Designing a nanobody against a DUF551 domain, step by step

The target is a DUF551 domain-containing protein, or possibly one domain of it: MSQLDWMSGDTKPDRQGYYETRYDTGCTAITLYSVLGWMPVKTPGNMVSWRPLPPAVEKEEAERHIQELRAAQSHIPMDY

The starting binder is a 121-residue nanobody: QVQLVETGGGSVQAGDSLTLSCAASERISGVVVIGWYRQVPGKEREPVAALMTSDGSTNYADSVEGRFTISRDNAKNTMYLRMSSLKPEDTAVYYCAAVRIDPGLHFNSYWGQGTQVTVSS

Predicted complex (target, then binder):
Amino acid sequence: MSQLDWMSGDTKPDRQGYYETRYDTGCTAITLYSVLGWMPVKTPGNMVSWRPLPPAVEKEEAERHIQELRAAQSHIPMDY
Amino acid sequence: QVQLVETGGGSVQAGDSLTLSCAASERISGVVVIGWYRQVPGKEREPVAALMTSDGSTNYADSVEGRFTISRDNAKNTMYLRMSSLKPEDTAVYYCAAVRIDPGLHFNSYWGQGTQVTVSS
């Protein structure tokens, strides 16, 4: 089901992935939810709701995240 | 298969500090998140601390913020949880975790076998 209804921030997604999150400031962000919970974002405020992303948008975000990781490795002498 | 091994647990008094270590048996490529969770018998698992590997940003459970610090040493394939101002409520089995993303939006998670932390009042 591809509905984009906002879920309460008191609930949790049923799978790891990237979600749109909305904050009490009115801002939104794309945020990773993992087995370690919601990952940090630089958006001010407390998260109040979240919703699924369209599959293509989620895939793009995952690819962007991996590229960010590779860029960080190019500044640090480590293999990732 | 990659294995994570926690060390550094033990019994301490309230107010003490402990540092937990988590070593990977080999380097894991594509890890996007590392962190710690804990479990008290009869309770749900509680995420404790997480670190985004791409930019080093961190998140902590409200119950430990200001007292616990996650860090890593990538050269040693090791992450750490420095726990200070320990309380009896911190008594739990602590597990380290790593989350890898593979192409196609596939997530793989790794956990250790846990290390016991006991805090006496």

The site combines a helical stretch of the target (Glu58 to Ala72), strand residues including Tyr18 and Leu32, and loop residues including Gln16, Leu36, Met39 and Pro40. Of the nanobody's three binding loops, CDR1 starts out against Leu36, Met39 and His65, CDR2 around Pro40 and Glu68, and CDR3 across Gln16, Tyr18 and the helix.

Numbering runs sequentially along each chain, with no antibody scheme. Every structure and binding verdict here is computed rather than measured. Each step changes the binder and is compared with the parent sequence, the best design up to that point.

Is there any binding benefit from Ile28→Thr and Gly30→Asn? Yes, a predicted benefit, and this becomes the parent sequence. Neither residue at CDR1 position 28 holds a steady contact. Gly30 only grazes the target's Leu69, whereas Asn30 has a side chain to rest on Ile66. The binder's Tyr37 also picks up Leu36, while its Ile101 leaves Ala62 and Ile66. Asn30 is a plausible contributor, but the changes are not tried separately.

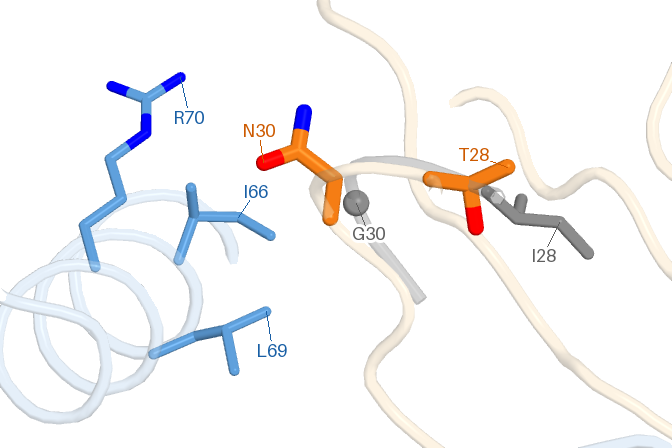
Gly30→Asn and Ile28→Thr with Ile66, Leu69 and Arg70, showing old side chains in gray, new ones in orange and target residues in blue. In every panel, a dashed line is a polar contact in that particular model; the text counts only contacts that most of the models share.

Imagine the parent sequence with Asn30→Ser, Val31→Ile, Val33→Pro and Leu105→Gly: how would its affinity compare? It is predicted to be far lower, and no reliable bound structure emerges. In the parent, Asn30 meets the target's Ile66, Val31 brushes Leu69, Val33 covers Leu36 and Met39, and Leu105 lies on Tyr18 and Glu58. Proline restricts the backbone and glycine removes a side chain, so CDR1 and CDR3 may both lose their footing.

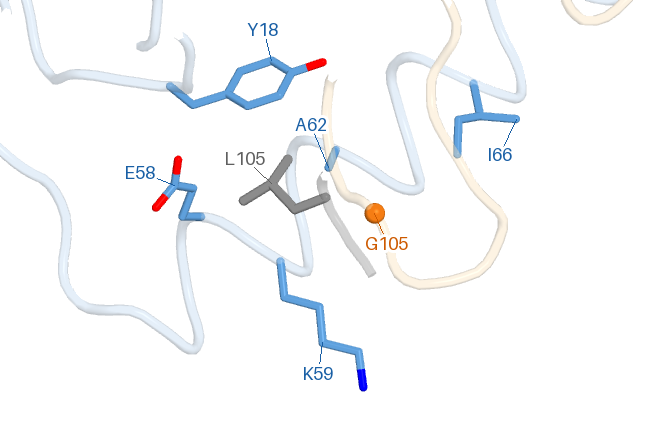
Leu105→Gly with the target's Tyr18, Glu58, Ala62 and Ile66.

Are Val32→Thr, Ile34→Met, Thr58→Leu and Ala97→Val worth making? Probably not; binding is predicted to fall. Thr32 keeps the target's His65, though it puts a hydroxyl where a methyl was. Positions 34 and 58 remain marginal. In CDR3, Ala97 sits on the target's Leu36, but the larger Val97 only skims Val35, suggesting a poorer fit. New contacts elsewhere in that loop evidently do not compensate.

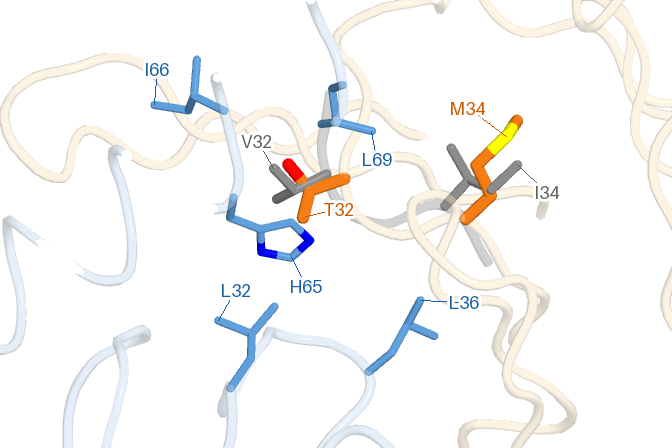
Val32→Thr and Ile34→Met with the target's Leu32, Leu36 and His65.

Ala50→Met and Thr58→Val in CDR2: good idea or bad? Bad, with a drop in predicted binding. Met50 touches the same target residues as alanine, Leu36 and Met39, and position 58 still hardly reaches Pro40. The binder's Asn59 loses its hydrogen bond to the Trp38 backbone. Despite some added packing elsewhere, methionine may be crowding a space that alanine already fills.

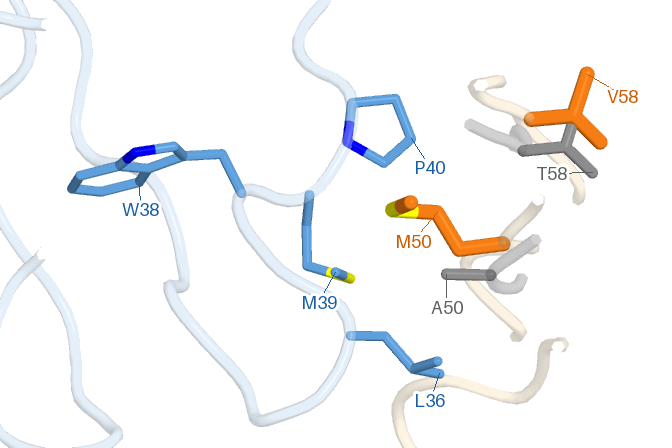
Ala50→Met and Thr58→Val with the target's Leu36, Trp38, Met39 and Pro40.

Does binding gain anything from Asn30→Val, Ser54→Arg, Val99→Met and Phe107→Val? No, the set is a large predicted liability. Val30 keeps the target's Ile66, Arg54 adds salt bridges to Glu61 and Glu68, and Met99 settles onto Gln16, Leu32 and Ser34. But Val107 gives up the phenylalanine ring's packing on Gln16, Gly17 and Leu32, and the binder's Val33 and Ala97 lose Leu36. Those losses may outweigh the new charge pairs.

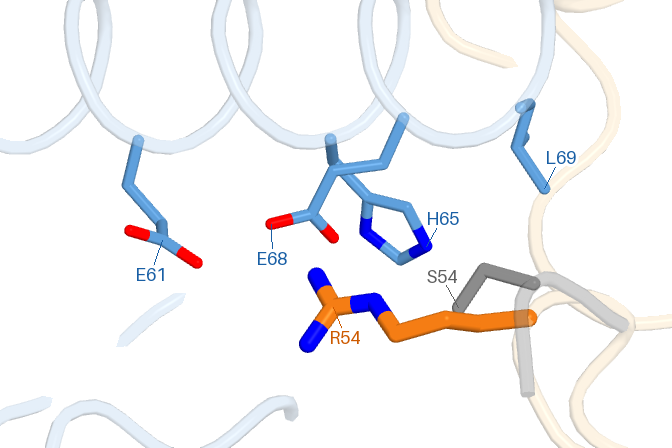
Ser54→Arg with the target's Glu61, His65, Glu68 and Leu69.

How would a version differing only by Met52→Leu compare? Its predicted affinity is roughly unchanged, so the parent sequence stays. Both side chains pack from CDR2 onto the target's Met39, Pro40 and His65. They are hydrophobic and similar in size, which seems to be enough here.

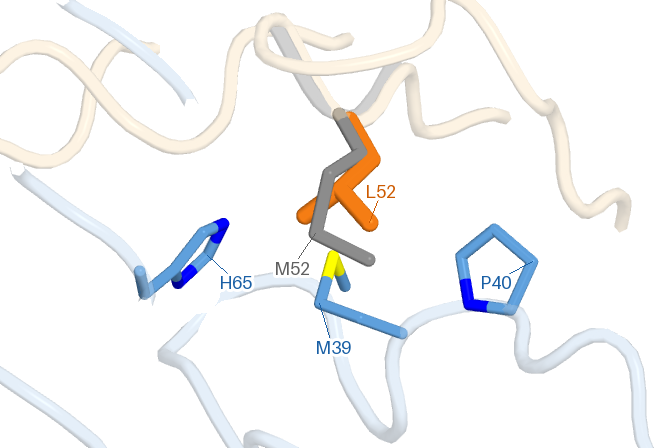
Met52→Leu with the target's Met39, Pro40 and His65.

Is Ile101→Leu worth it? Probably, yes: a gain in binding is predicted, and the change is carried forward. In the parent, this CDR3 isoleucine packs only on the target's Tyr18, while leucine also reaches Ala62 and Ile66. The two are isomers, so shape is the likely reason. Leucine branches farther from the backbone and may sit better between strand and helix.

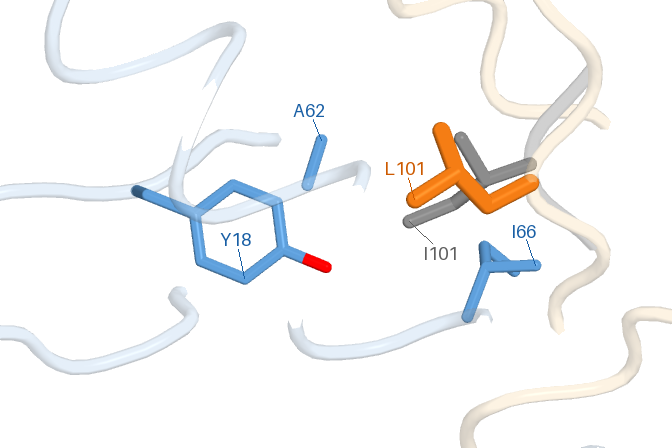
Ile101→Leu with the target's Tyr18, Ala62 and Ile66.

Is Ser57→Val a good move or a bad one? A bad one, as predicted binding drops and serine stays. Both residues lie against the target's Pro40, so the contacts do not explain the loss. Making this CDR2 position more hydrophobic finds it no new partner.

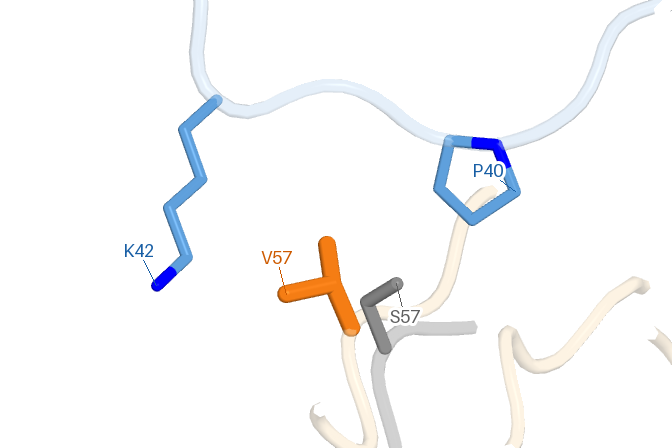
Ser57→Val with the target's Pro40 and Lys42.

Is there any benefit from Ile34→Leu, Thr53→Pro, Ser54→Val and Asn59→Val? Yes, a predicted one, and all four enter the parent sequence. Positions 34 and 53 stay at the fringe. Val54 trades serine's hydrogen bond to the target's His65 for packing on it, keeping Glu68 and Leu69. Val59 stays on Pro40 without the hydrogen bond to Trp38. The binder's Asp55 also no longer sits near the like-charged Glu68. Better packing and less repulsion could both help, though no single change can claim the credit.

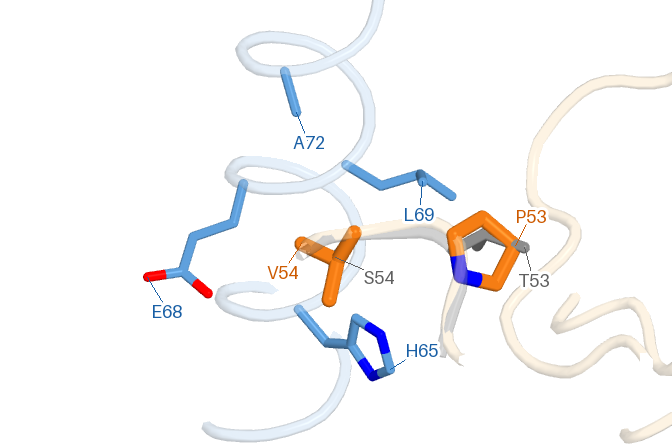
Ser54→Val and Thr53→Pro with the target's His65, Glu68, Leu69 and Ala72.

Suppose the only difference is Leu105→Phe: where does affinity land? It is predicted to be comparable, and leucine is kept. The ring retains the target's Tyr18 and Glu58 and exchanges Lys59 for Ala62. This CDR3 position appears to have room for a larger hydrophobic group without rewarding it.

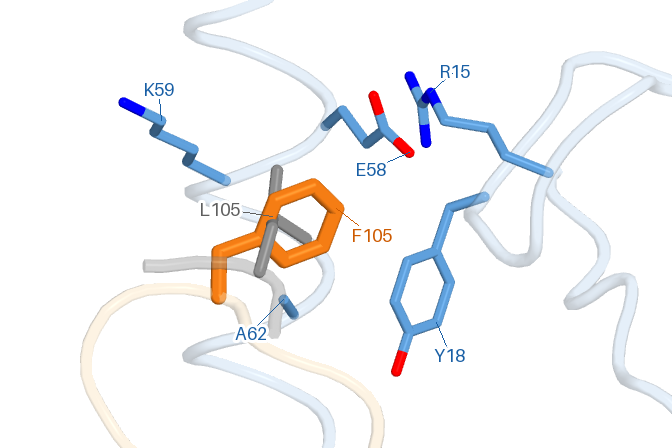
Leu105→Phe with the target's Tyr18, Glu58, Lys59 and Ala62.

Would Val54→Arg be worth making? Not for binding; no change is expected, and valine remains. Arginine keeps the target's His65 and forms a salt bridge with Glu68, but lets go of Leu69. Charge pairs compete with water, so this may be an even trade. It also suggests that Arg54 was not the main trouble in the earlier set containing it.

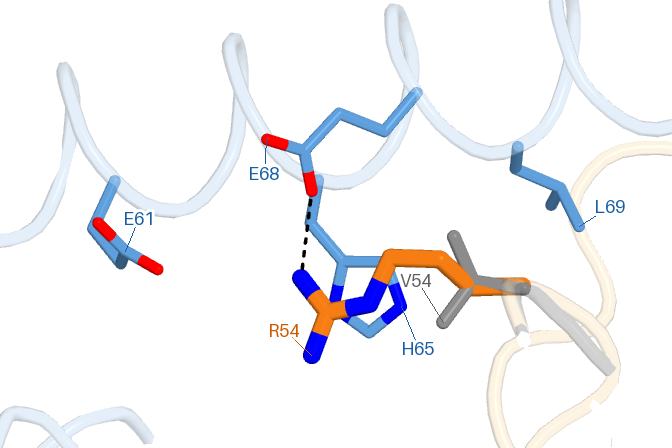
Val54→Arg with the target's Glu61, His65, Glu68 and Leu69.

What about Leu34→Phe, Ser57→Gln, Leu101→Ile and Leu105→Ala: good idea or bad? Bad; modelled binding drops. Phe34 remains peripheral and Gln57 extends to the target's Lys42. Ile101 touches the same residues as leucine, but reverses an earlier predicted gain. Ala105 keeps only Glu58, losing Tyr18 and Lys59. Thinner cover over Tyr18 is a reasonable suspect.

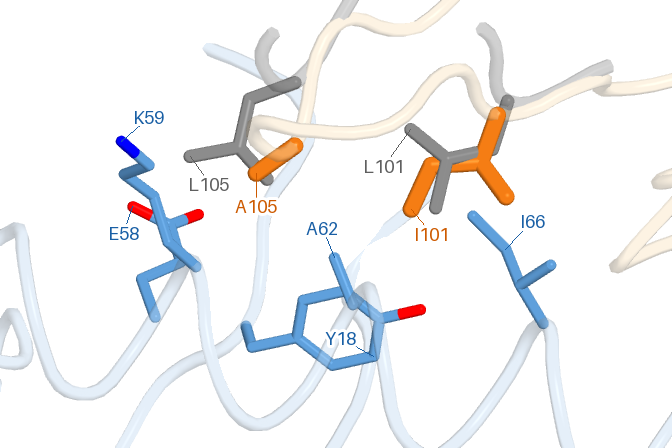
Leu101→Ile and Leu105→Ala with the target's Tyr18, Glu58, Lys59, Ala62 and Ile66.

Do Leu101→Glu and Leu105→Glu bring any benefit? None; together they are a predicted liability. Glu101 hydrogen-bonds to the target's Tyr18 but loses Ala62. Glu105 hydrogen-bonds to the Lys59 backbone but leaves Tyr18. Placing carboxylates on a largely hydrophobic patch, beside the target's own Glu58, probably costs more than those bonds return.

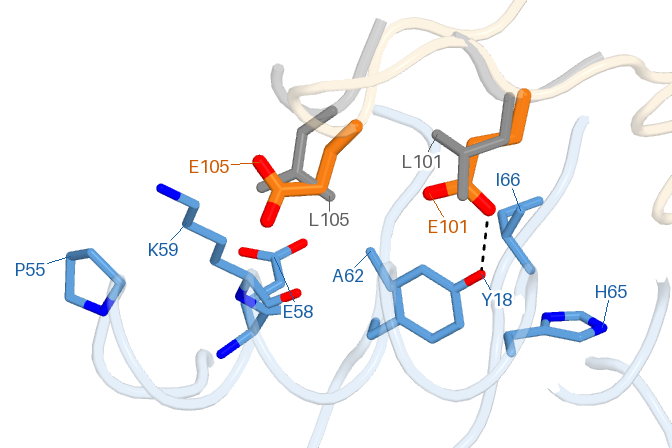
Leu101→Glu and Leu105→Glu with the target's Tyr18, Glu58, Lys59, Ala62 and Ile66.

Picture the parent sequence with just Val32→Phe: how does it compare? Predicted affinity is far lower. Valine sits against the target's Leu32 and His65, and the ring adds Ile66 and Leu69. Meanwhile the binder's Asn30 loses Ile66 and its Leu105 loses Lys59. The ring probably overfills the space and displaces its neighbors, so touching more of the target need not mean fitting it better.

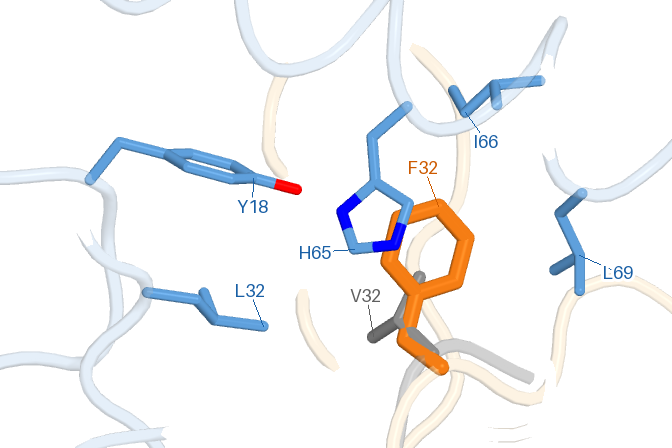
Val32→Phe with the target's Leu32, His65, Ile66 and Leu69.

Is Met52→Leu worthwhile now that the CDR2 residues around it have changed? Not for binding, which is expected to hold steady, so methionine stays. Both side chains now rest on the target's Met39 and Pro40, without His65. They appear interchangeable in either setting.

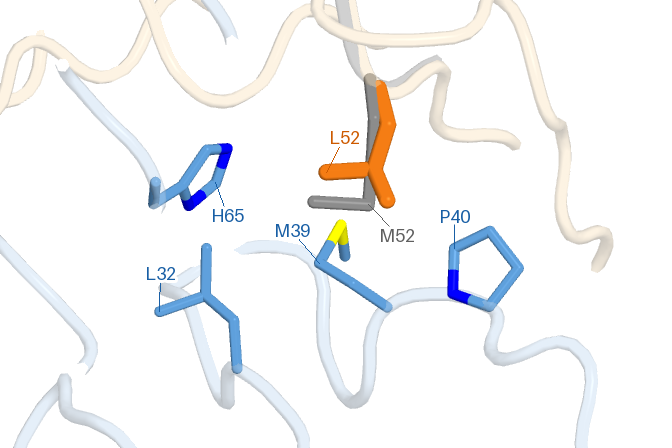
Met52→Leu with the target's Leu32, Met39, Pro40 and His65.

Are Arg27→Lys, Val31→Ala, Val33→Leu and Ser57→Asn a good idea or a bad one? A bad one, with a steep fall in predicted binding. Lys27 loses a faint contact with the target's Tyr80, Ala31 still grazes Leu69, Leu33 keeps Leu36 and Met39, and Asn57 keeps Pro40. The binder's Ser29 gains a hydrogen bond to Gln73 as Asn30 leaves Ile66. A bulkier residue at 33 may shift CDR1, but the contacts hardly account for so large a loss.

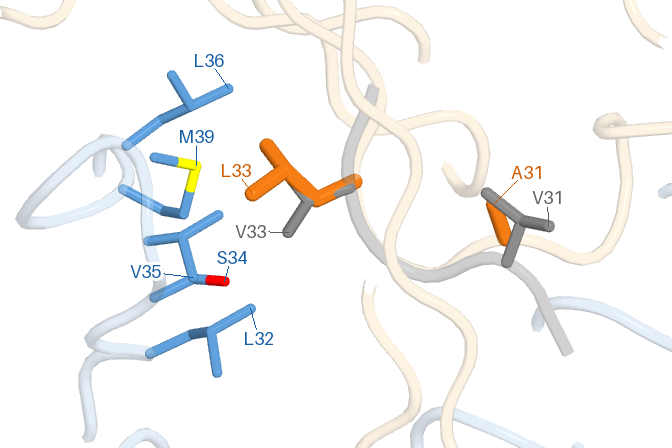
Val33→Leu and Val31→Ala with the target's Leu32, Ser34, Leu36 and Met39.

Is anything gained from Gly35→Asn, Val54→Leu, Leu101→Ile and Phe107→Tyr? No, they are a major predicted liability. Leu54 and Ile101 keep their target partners, and Tyr107 adds hydrogen bonds to Gln16 and Glu58. Asn35 presses onto Leu36, which glycine only brushed. Elsewhere the binder's Val33 loses Leu36, Leu105 loses Tyr18, and Ser109 loses its hydrogen bond to Gln16. Crowding around Leu36 is one possible cause among several.

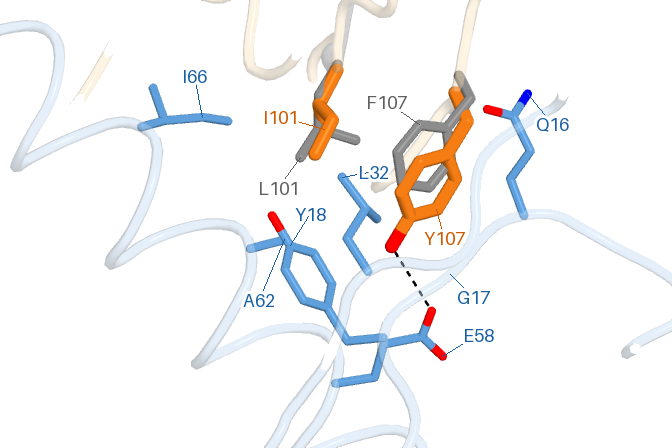
Phe107→Tyr and Leu101→Ile with the target's Gln16, Tyr18, Leu32, Glu58 and Ile66.

How would a version with Asn30→Thr, Leu34→Asp, Leu105→Ile and Phe107→Met compare? Its predicted affinity is lower. Thr30 keeps the target's Ile66, Ile105 adds Ala62, and Met107 retains the ring's partners from Gln16 to Leu32, so the contacts give no clear explanation. Asp34 scarcely touches the target, but this nanobody position usually faces the core, where a charge could disturb the fold.

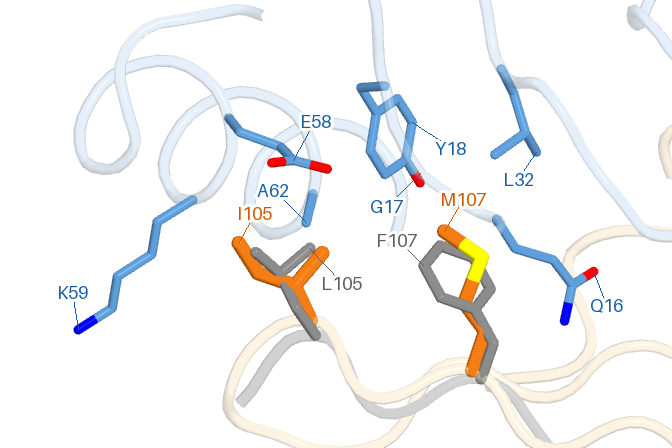
Phe107→Met and Leu105→Ile with the target's Gln16, Tyr18, Leu32, Glu58 and Ala62.

The best design overall carries Ile28→Thr, Gly30→Asn, Ile34→Leu, Thr53→Pro, Ser54→Val, Asn59→Val and Ile101→Leu. It is predicted to bind far better than the starting nanobody, with a confidently modelled interface.

Its sequence is: QVQLVETGGGSVQAGDSLTLSCAASERTSNVVVLGWYRQVPGKEREPVAALMPVDGSTVYADSVEGRFTISRDNAKNTMYLRMSSLKPEDTAVYYCAAVRLDPGLHFNSYWGQGTQVTVSS

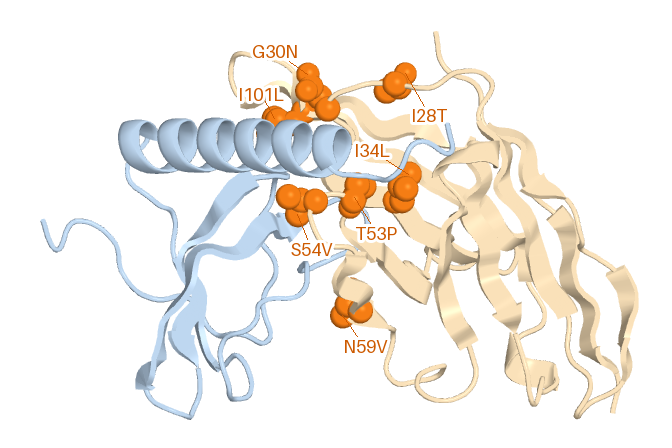
The whole final complex, with the target in pale blue, the binder in pale orange and side chains that differ from the start as orange spheres.

Against this target, the predictions favor well-fitted hydrophobic side chains. CDR3 gathers around the target's Tyr18, with leucine preferred over isoleucine at 101, leucine or phenylalanine at 105, and Phe107 spanning Gln16, Gly17, Tyr18 and Leu32. The binder's Ser109 adds a hydrogen bond to Gln16. In CDR1, Asn30 rests on the target's Ile66, and position 32 needs something compact, such as valine, against His65.

Around the target's Leu36 and Met39, the favored designs keep the binder's small Val33, Gly35 and Ala50, although alternatives appear only in combinations. Near Pro40, position 52 takes methionine or leucine, serine beats valine at 57, and Val59 belongs to a favored set. Position 54, facing His65 and Glu68, accepts valine or arginine.

The predictions argue against an aromatic ring at 32 and paired acidic residues at 101 and 105, and more tentatively against shrinking 105 or 107. Extra hydrogen bonds and salt bridges bring no predicted gain in the designs where they come at the expense of packing.